# Conjugal transfer protein TraK (Caballeronia): minibinder edits

Target: MEKMSLSQRIAAQVLAESTGPSGAVNRATFLGIQSEVQRAIEEGWSILAIHRALQDSGVISFGYQAFRRYVKALIIDKNLAGIRTNQR

Starting minibinder: SSEEEKEMAELILAEYEVFKKASSKQEKEKAIDRVMDIIEKYAPDFFPDVSKGSTLEEAMIQIISAIANHVADKSPEAEKILMDIAKELLENN

This is the structural model for those sequences.
């Protein structure tokens, strides 16, 4: 009954297999924590601070620039596209 | 060709002034986020790197030096503005 998107289900499978290219693993890792990252942004944390917390704890291995690209593509631009669709 | 790079450099300078006067780590981190937002707008195919474990000042130096080098051939004026920021950061930190 858990509602996982197709992207989240693929990400879970890629992480379980541990066999994809490093970019696919990085994207899958981000998708698995996307809701927590979005919540931290909404609470007012900087993207830099969020990245450092996740990297220092070993949750992610990729750098600040790649992290910013995932945040933009999967959180910021996705939210803007939804706003554009719903607003007149 | 050089007007957009100069405009970018002047916006980055304004954020550096915010960074320099910031009284908290969070304010400095947000200034770095905003510098990166500016770079992504003006140079969307350019991706400066930040070393793991760097201080906030070191991260800013890395970002500003990288974009200064990136724009050097297009706008020596923009490069100068950006390298002056990096020099000041090195001298004061």
């Amino acid at each position: 009954m858990e509602k996982m998107s197709l992207s989240q289900r693929i990400a879970a499978q890629v992480l379980a297999e541990s066999t994809g290219p490093s970019g696919a693993v990085n994207r899958a890792t981000f998708l698995g924590i996307q809701s927590e990252v979005q919540r931290a942004i909404e609470e007012g944390w900087s993207i830099l601070a969020i990245h450092r917390a996740l990297q220092d704890s070993g949750v992610i291995s990729f750098g600040y620039q790649a992290f910013r690209r995932y945040v933009k593509a999967l959180i910021i631009d996705k939210n803007l596209a939804g706003i554009r669709t719903n607003q007149r | 060709s050089s007007e957009e790079e100069k405009e970018m450099a002047e916006l980055i300078l304004a954020e550096y002034e915010v960074f320099k006067k910031a009284s908290s780590k969070q304010e400095k981190e947000k200034a770095i986020d905003r510098v990166m937002d500016i770079i992504e707008k003006y140079a969307p195919d350019f991706f400066p790197d930040v070393s793991k474990g760097s201080t906030l000042e070191e991260a800013m130096i890395q970002i500003i030096s990288a974009i200064a080098n990136h724009v050097a051939d297009k706008s020596p004026e923009a490069e100068k503005i950006l390298m002056d920021i990096a020099k000041e950061l090195l001298e004061n930190n």

All structures and binding effects here are computed, not measured, and may be wrong.

## D33→E / S54→K

This mutant lengthens an acid in the middle of the binder's helix 2 and puts a lysine in the loop before helix 3. The modelled interaction gets much weaker, so the starting design stays the current lead. In that design, the binder's D33 packs on the target's S46 and I47, its side chain hydrogen-bonds to the backbone of I47 and L48 and to Y64, and it forms a salt bridge with R68. S54 adds a hydrogen bond from its own backbone to R52. With both edits in place, the prediction offers no binding pose worth trusting, so neither new side chain can be assigned contacts. This pair alone can't say which edit does the harm.

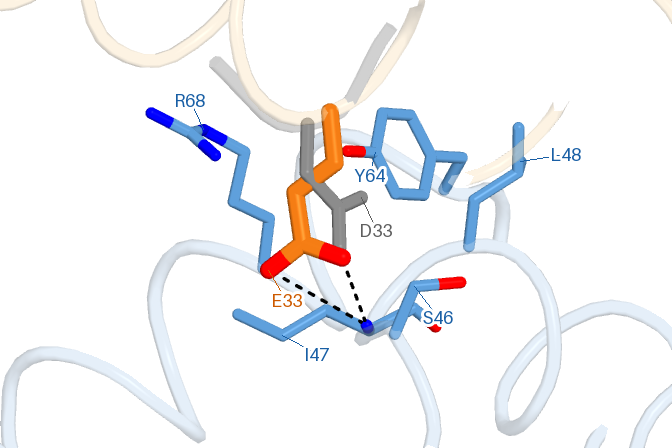
D33→E in the double mutant, with the old side chain in gray, the new one in orange and the target's S46, I47, L48, Y64 and R68 in blue. The close-ups each come from a single predicted structure, whose polar contacts are dashed; the text goes by what most predictions agree on, which may be fewer bonds.

## D33→E

Here the glutamate comes alone, with S54 left as it was. The modelled interaction is again much weaker, and the current lead is unchanged. This edit is therefore enough to cause a large predicted loss by itself; what S54→K contributes remains unknown. Glutamate keeps the negative charge of aspartate but is one carbon longer. A likely reason for the loss is that the spot, crowded with partners from S46 to R68, has no room for the extra length. The pose is too uncertain to show which contacts go first.

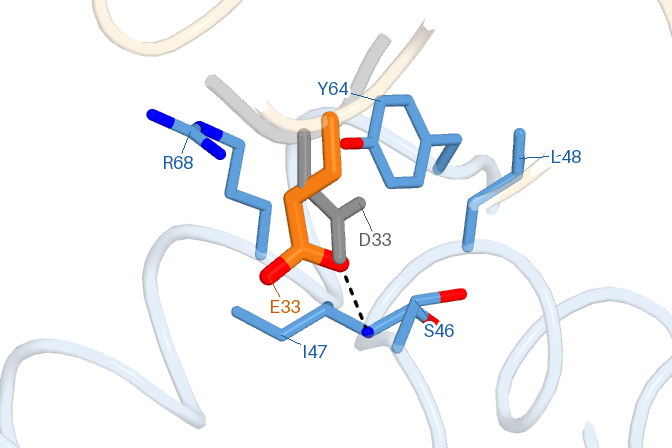
D33→E alone, beside the target's S46, I47, L48, Y64 and R68.

## P44→R

P44 lies in the loop after helix 2, at the edge of the interface, where it only grazes the target's R69. Arginine there leaves the modelled interaction weaker, and the edit is dropped. The new side chain finds no lasting partner, and the whole binder shifts on the target. Q26 now packs on W45, E29 forms a salt bridge with R52 and D37 forms one with K72. In exchange, D33 loses its salt bridge with R68, and F47 no longer packs on Q65 and R69. Putting a positive charge near the target's own arginine probably doesn't help.

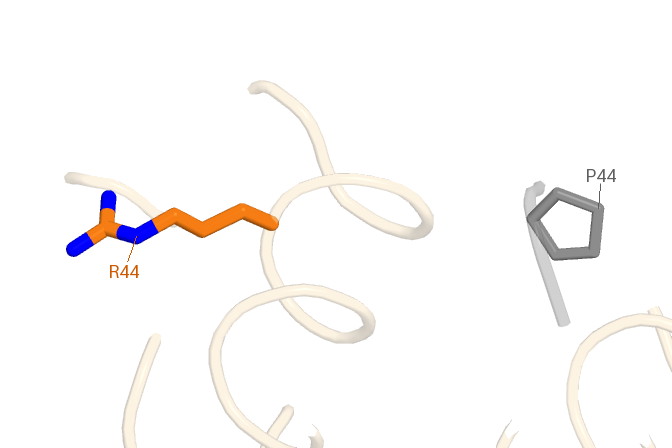
P44→R, with the old binder laid onto the new pose; no target residue is close enough to be drawn.

## E40→R

This edit reverses a charge toward the end of helix 2. The modelled interaction becomes much weaker, and E40 stays in the current lead. The glutamate forms a salt bridge with the target's R68, a residue that D33 and D37 also engage. Arginine can't form that bridge, and its positive charge would tend to repel R68, which is the probable reason for the drop. The predicted pose is too unsure to show where the new side chain goes.

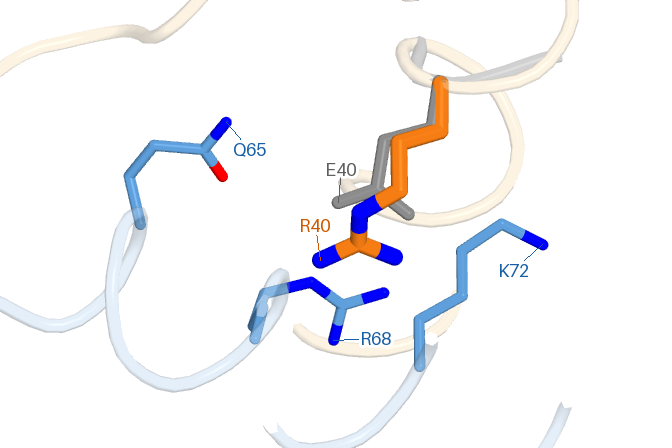
E40→R laid onto the earlier design's pose, near the target's Q65, R68 and K72.

## I32→F

I32 is next to D33 on helix 2 and packs on the target's L48. With phenylalanine in its place, the modelled interaction gets much weaker, and the current lead stands. The ring still packs on L48 and even adds Y64, so the edited position gains contact. The cost appears next door, where D33 loses its salt bridge with R68. The larger side chain may be disturbing its neighbor, though the contacts can't prove it.

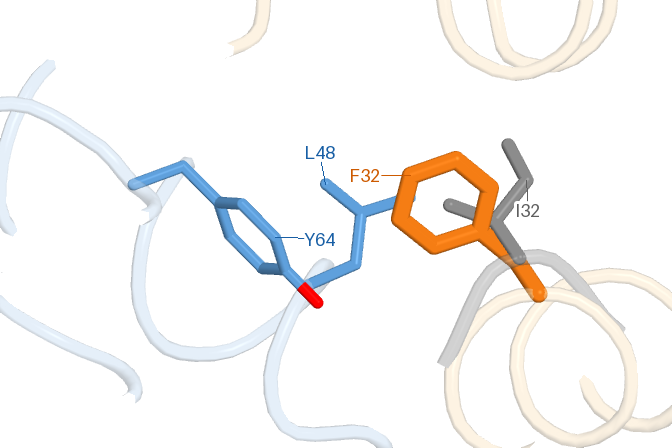
I32→F beside the target's L48 and Y64.

## I32→W

Tryptophan is a still larger aromatic side chain at the same place. This mutant is also much weaker in the modelled interaction, and isoleucine is retained. No dependable pose comes out, so the fate of the packing on L48 is unknown. As with phenylalanine, size is the simplest suspect: both replacements are nonpolar, like isoleucine, but bulkier.

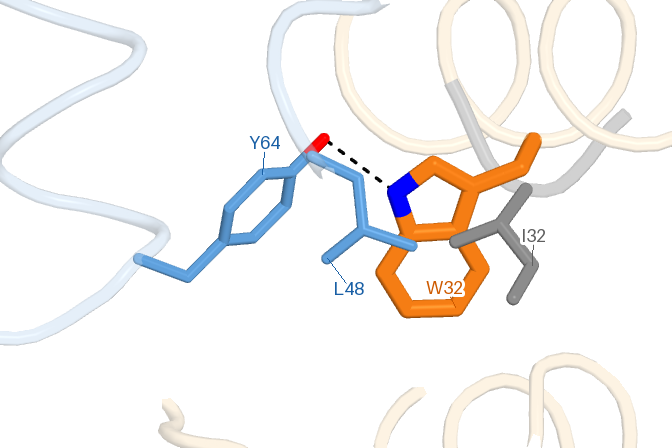
I32→W beside the target's L48 and Y64.

## M36→F / A59→V

One edit swaps a flexible nonpolar side chain for an aromatic one, a turn along helix 2 from D33; the other slightly enlarges a residue on helix 3. The modelled interaction holds about level, so neither edit is carried forward. F36 packs on the target's Y64 and R68 just as M36 does, and V59, like A59, only brushes R52. Elsewhere, E40 gains a salt bridge with K72 while D33 loses its own with R68. Both residues at 36 are large and nonpolar, which may be why little changes, but the paired edits can't be separated.

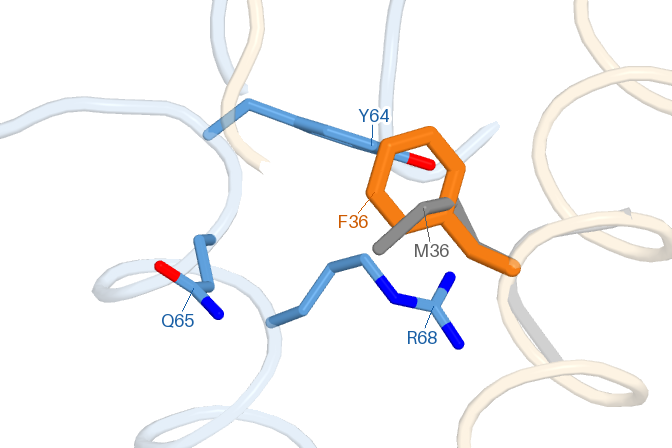
M36→F beside the target's Y64, Q65 and R68.

## L56→V

L56 is near the start of helix 3, within light reach of the target's L48 and R52. Trimming it to valine makes the modelled interaction weaker, and leucine stays. The shorter side chain holds no steady contact with the target. Around it, E29 stops packing on L48 and D33 loses its hydrogen bond to Y64, while the backbone of F47 gains one to Q65. Lost nonpolar bulk is a reasonable explanation, though L56 touches so little to begin with that the contacts account for the result only partly.

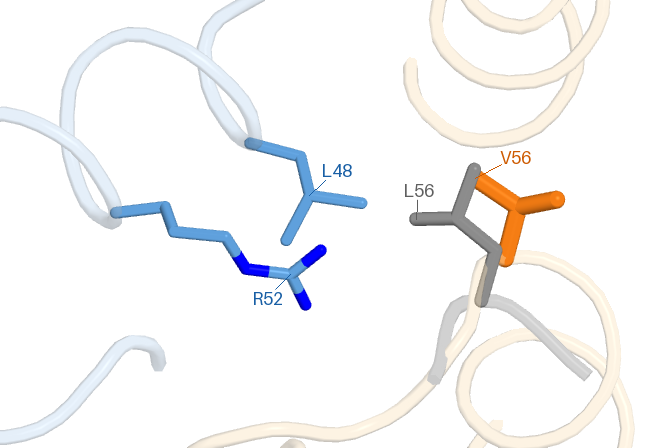
L56→V near the target's L48 and R52.

## K30→H / E57→D

The first edit replaces a long, charged side chain on helix 2 with a smaller aromatic one; the second shortens an acid on helix 3. The modelled interaction gets stronger, and this mutant becomes the current lead, carrying both H30 and D57 forward. K30's side chain hydrogen-bonds to the backbone of the target's G44. H30 does the same and also packs on S46. Residue 57 has no steady target contact in either form. The added packing by histidine is a plausible source of the gain, but neither edit is tested alone.

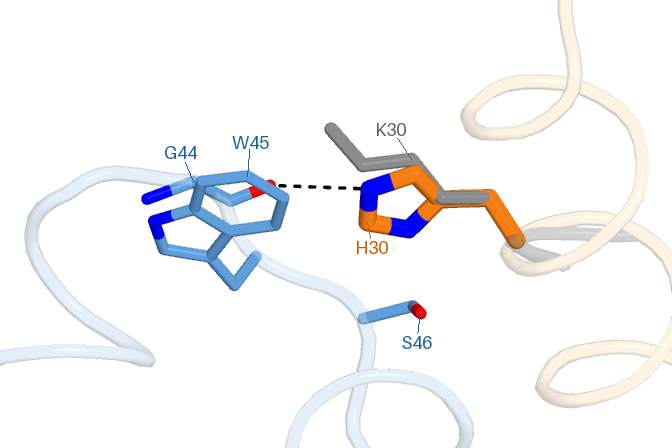
K30→H beside the target's G44, W45 and S46.

## D33→W

Tryptophan now replaces the central aspartate, in the lead that carries H30 and D57. The modelled interaction becomes much weaker, and D33 is kept. The aspartate still holds its full set of partners on the target: S46, I47, L48, Y64 and R68. Tryptophan has no negative charge to offer R68 and is far bulkier, so it fits the site poorly on both counts. The prediction doesn't settle on a pose that would show more.

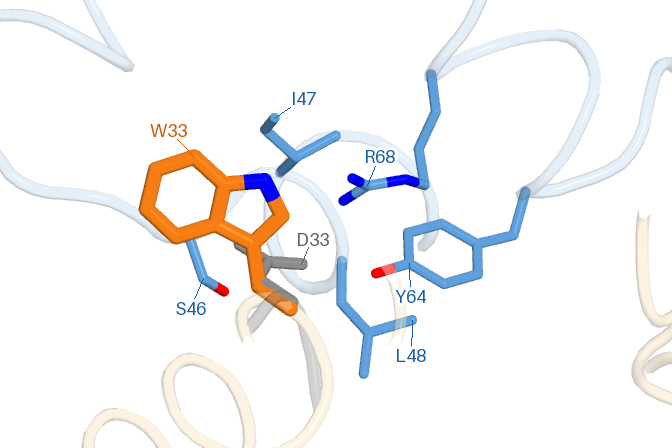
D33→W laid onto the earlier design's pose, near the target's S46, I47, L48, Y64 and R68.

## D33→N

Asparagine is nearly the same size as aspartate but carries no charge. Even so, the modelled interaction is much weaker, and the current lead stays put. Asparagine could still hydrogen-bond, but it can't form a salt bridge with the target's R68. The missing charge is the likeliest reason, although the pose is again too uncertain to confirm it. Set beside the glutamate result, this suggests that the position needs both aspartate's charge and its short length.

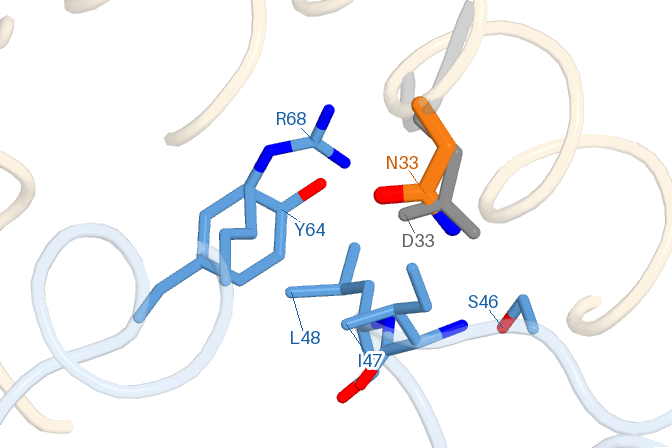
D33→N laid onto the earlier design's pose, near the target's S46, I47, L48, Y64 and R68.

## H30→Q / D49→L

This mutant puts an uncharged polar side chain at position 30 and turns a loop acid into a greasy residue. The modelled interaction drops to much weaker, and both edits are left out. In the current lead, H30 bonds to the backbone of G44 and packs on S46, while D49's side chain hydrogen-bonds to the backbone of Y64 and Q65 and packs on Q65. Leucine's side chain can't make hydrogen bonds, so that set would be lost. How much of the fall belongs to glutamine is unclear, since the two edits come together and no reliable pose emerges.

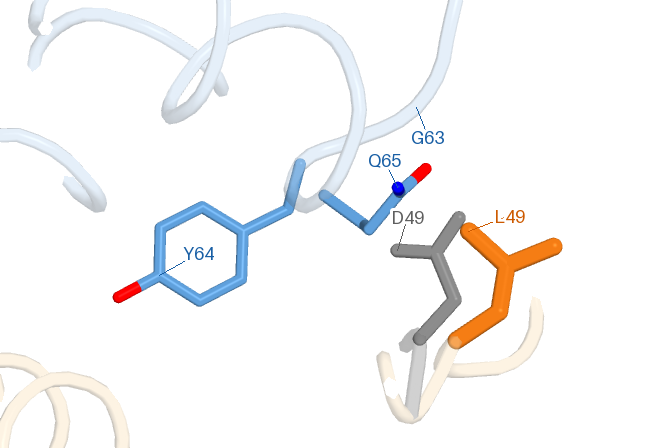
D49→L laid onto the earlier design's pose, near the target's G63, Y64 and Q65.

## H30→Y

Tyrosine replaces histidine at position 30. The modelled interaction is essentially unchanged, so histidine remains in the current lead. Y30 keeps both the hydrogen bond to the backbone of G44 and the packing on S46. Nearby, D33 stops packing on S46, and D49 begins to pack on G63. Both side chains are aromatic and able to hydrogen-bond, which probably explains why they are interchangeable here.

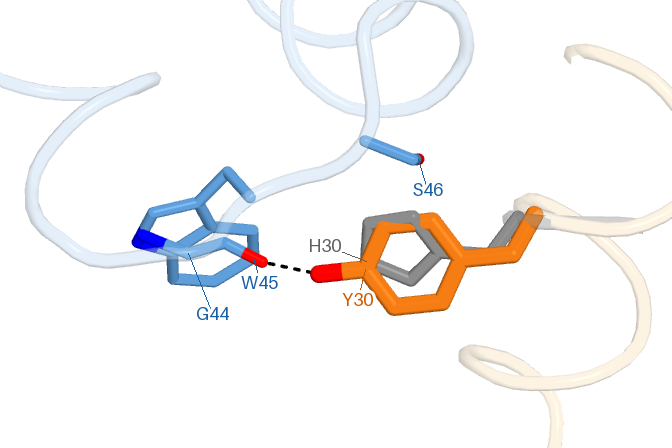
H30→Y beside the target's G44, W45 and S46.

## M36→Q

Glutamine is close to methionine in size but polar. The modelled interaction gets much weaker, and methionine stays. On contacts alone this is surprising: Q36 still packs on the target's Y64 and R68, and it adds a hydrogen bond to Q65. The backbone of P48 gains a bond to Q65 as well, while D33 loses its packing on S46 and D49 its hydrogen bond to the backbone of Q65. A polar group where a nonpolar one had been packing may cost more than the new bond returns.

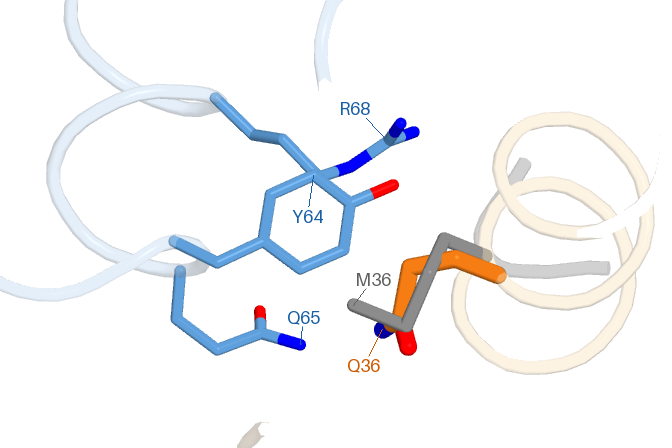
M36→Q beside the target's Y64, Q65 and R68.

## H30→V

Valine is nonpolar and smaller than histidine. This mutant's modelled interaction is weaker than the current lead's, and H30 is retained. Valine's side chain can't hydrogen-bond, so the link to the backbone of G44 disappears, and only a light touch on S46 remains. S54 also loses a hydrogen bond to R52. The missing polar contact at position 30 is the simplest explanation.

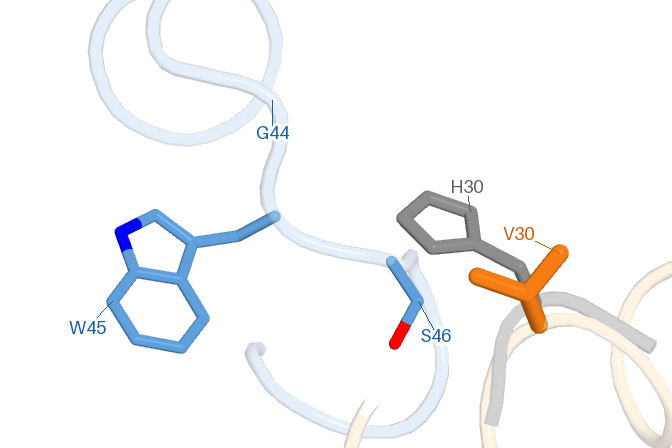
H30→V beside the target's G44, W45 and S46.

## P48→V

P48 is in the loop between helices 2 and 3, just within reach of the target's Q65. Valine makes the modelled interaction stronger, and V48 joins H30 and D57 in the new current lead. The backbone at position 48 now hydrogen-bonds to Q65, as does that of F46, and M36 packs on Q65 too. D49 gives up its own contacts with Q65. The likely reading is that the new contacts outweigh those lost, with the loop held through its backbone more than through D49's side chain.

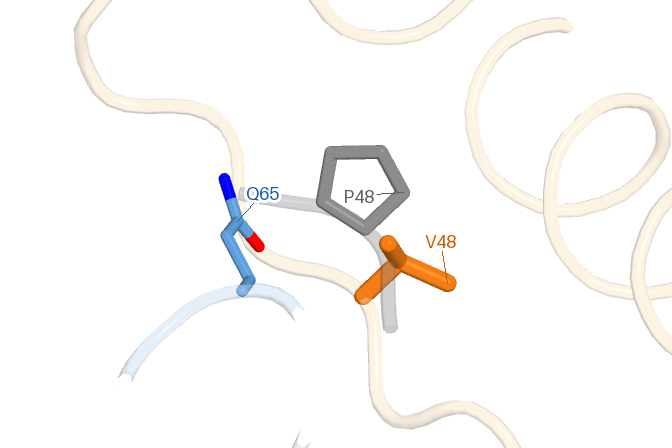
P48→V beside the target's Q65.

## F46→A

This edit cuts a large aromatic side chain in the same loop down to a methyl group. The modelled interaction gets stronger again, and A46 is carried forward with H30, V48 and D57. The backbone at position 46 hydrogen-bonds to Q65 before and after, so that contact survives the loss of the ring. F47 stops packing on Q65, which would not by itself suggest a gain. The contacts don't explain the improvement; they show only that the ring of F46 isn't needed for the bond to Q65.

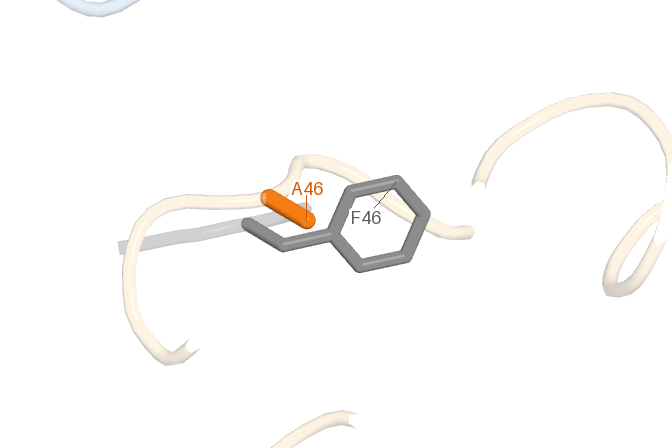
F46→A, with the old binder laid onto the new pose; no target residue is close enough to be drawn.

## E40→D / V48→E

One edit shortens the acid near the end of helix 2, and the other puts a charge at the loop position now held by valine. The modelled interaction gets much weaker, and the current lead is unchanged. D40 keeps the salt bridge with R68 and adds a hydrogen bond to Q65, but loses the lead's salt bridge with K72. E48 merely grazes Q65, without valine's backbone bond. A46 loses its backbone bond to Q65 too, and D33 its salt bridge with R68. Aspartate's shorter reach may explain the loss of K72, but the two edits' shares in the overall drop can't be separated.

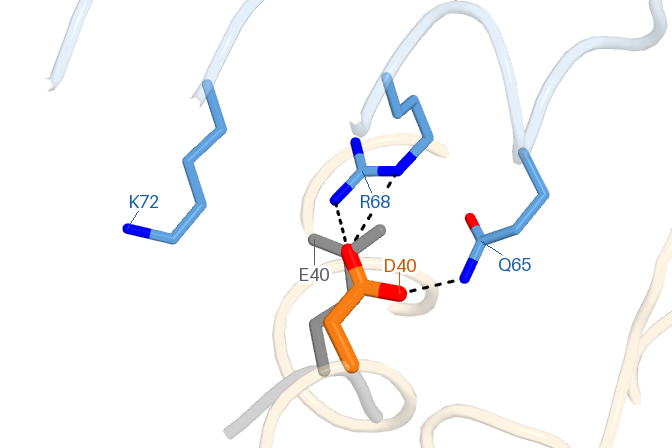
E40→D beside the target's Q65, R68 and K72.

## The final design

The best design overall is the lead reached with F46→A. It carries K30→H, E57→D, P48→V and F46→A, and its modelled interaction is much stronger than the starting design's.

Final minibinder: SSEEEKEMAELILAEYEVFKKASSKQEKEHAIDRVMDIIEKYAPDAFVDVSKGSTLDEAMIQIISAIANHVADKSPEAEKILMDIAKELLENN

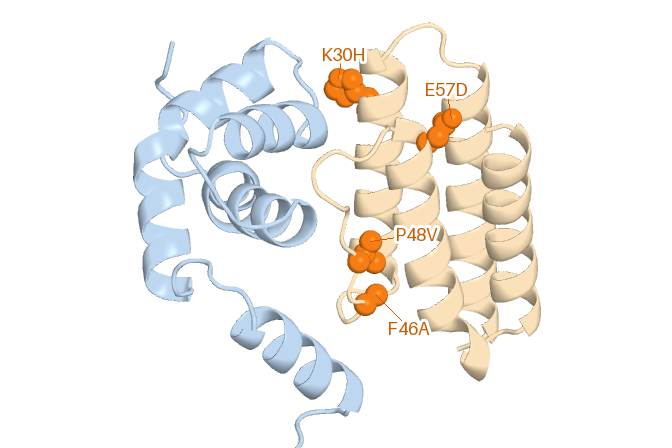
The whole final complex, with the target in pale blue, the binder in pale orange and the side chains that differ from the start as orange spheres.

## What this target wants from a binder

The predictions favor a binder whose helix 2 carries acids to the target's basic residues. D33 is the most demanding position: it meets S46, I47, L48, Y64 and R68, and a longer acid, an uncharged look-alike and a bulky aromatic all weaken the modelled interaction greatly. Keep aspartate there. At position 40, keep glutamate, which reaches R68 and K72. Reversing its charge is predicted to be very costly, while the case against aspartate is less certain because it was tried only alongside V48→E. D37 bridges the same two basic residues in the final model, but it was never varied.

Between these acids, the target favors nonpolar side chains of the right size. Isoleucine suits position 32, against L48 and Y64, and larger aromatics are best avoided. Position 36, over Y64, Q65 and R68, favors methionine and seems to tolerate phenylalanine, but not polar glutamine. On helix 3, leucine at 56 is predicted to do better than valine.

Position 30 favors an aromatic side chain that can hydrogen-bond to the backbone of G44 and pack on S46. Histidine and tyrosine look equivalent, and valine looks worse. Glutamine is doubtful, having been tried only with D49→L, and histidine's advantage over lysine rests on a mutant that also changed E57.

In the loop, the predictions favor backbone hydrogen bonds to Q65 from positions 46 and 48, with alanine and valine there. A large aromatic at 46 appears unnecessary, and an arginine at 44, near R69, is better avoided. A glutamate at 48 is suspect but not tested alone. Overall, the safest course is to protect the acids and the nonpolar packing on helix 2, and to look for gains at position 30 and in the loop.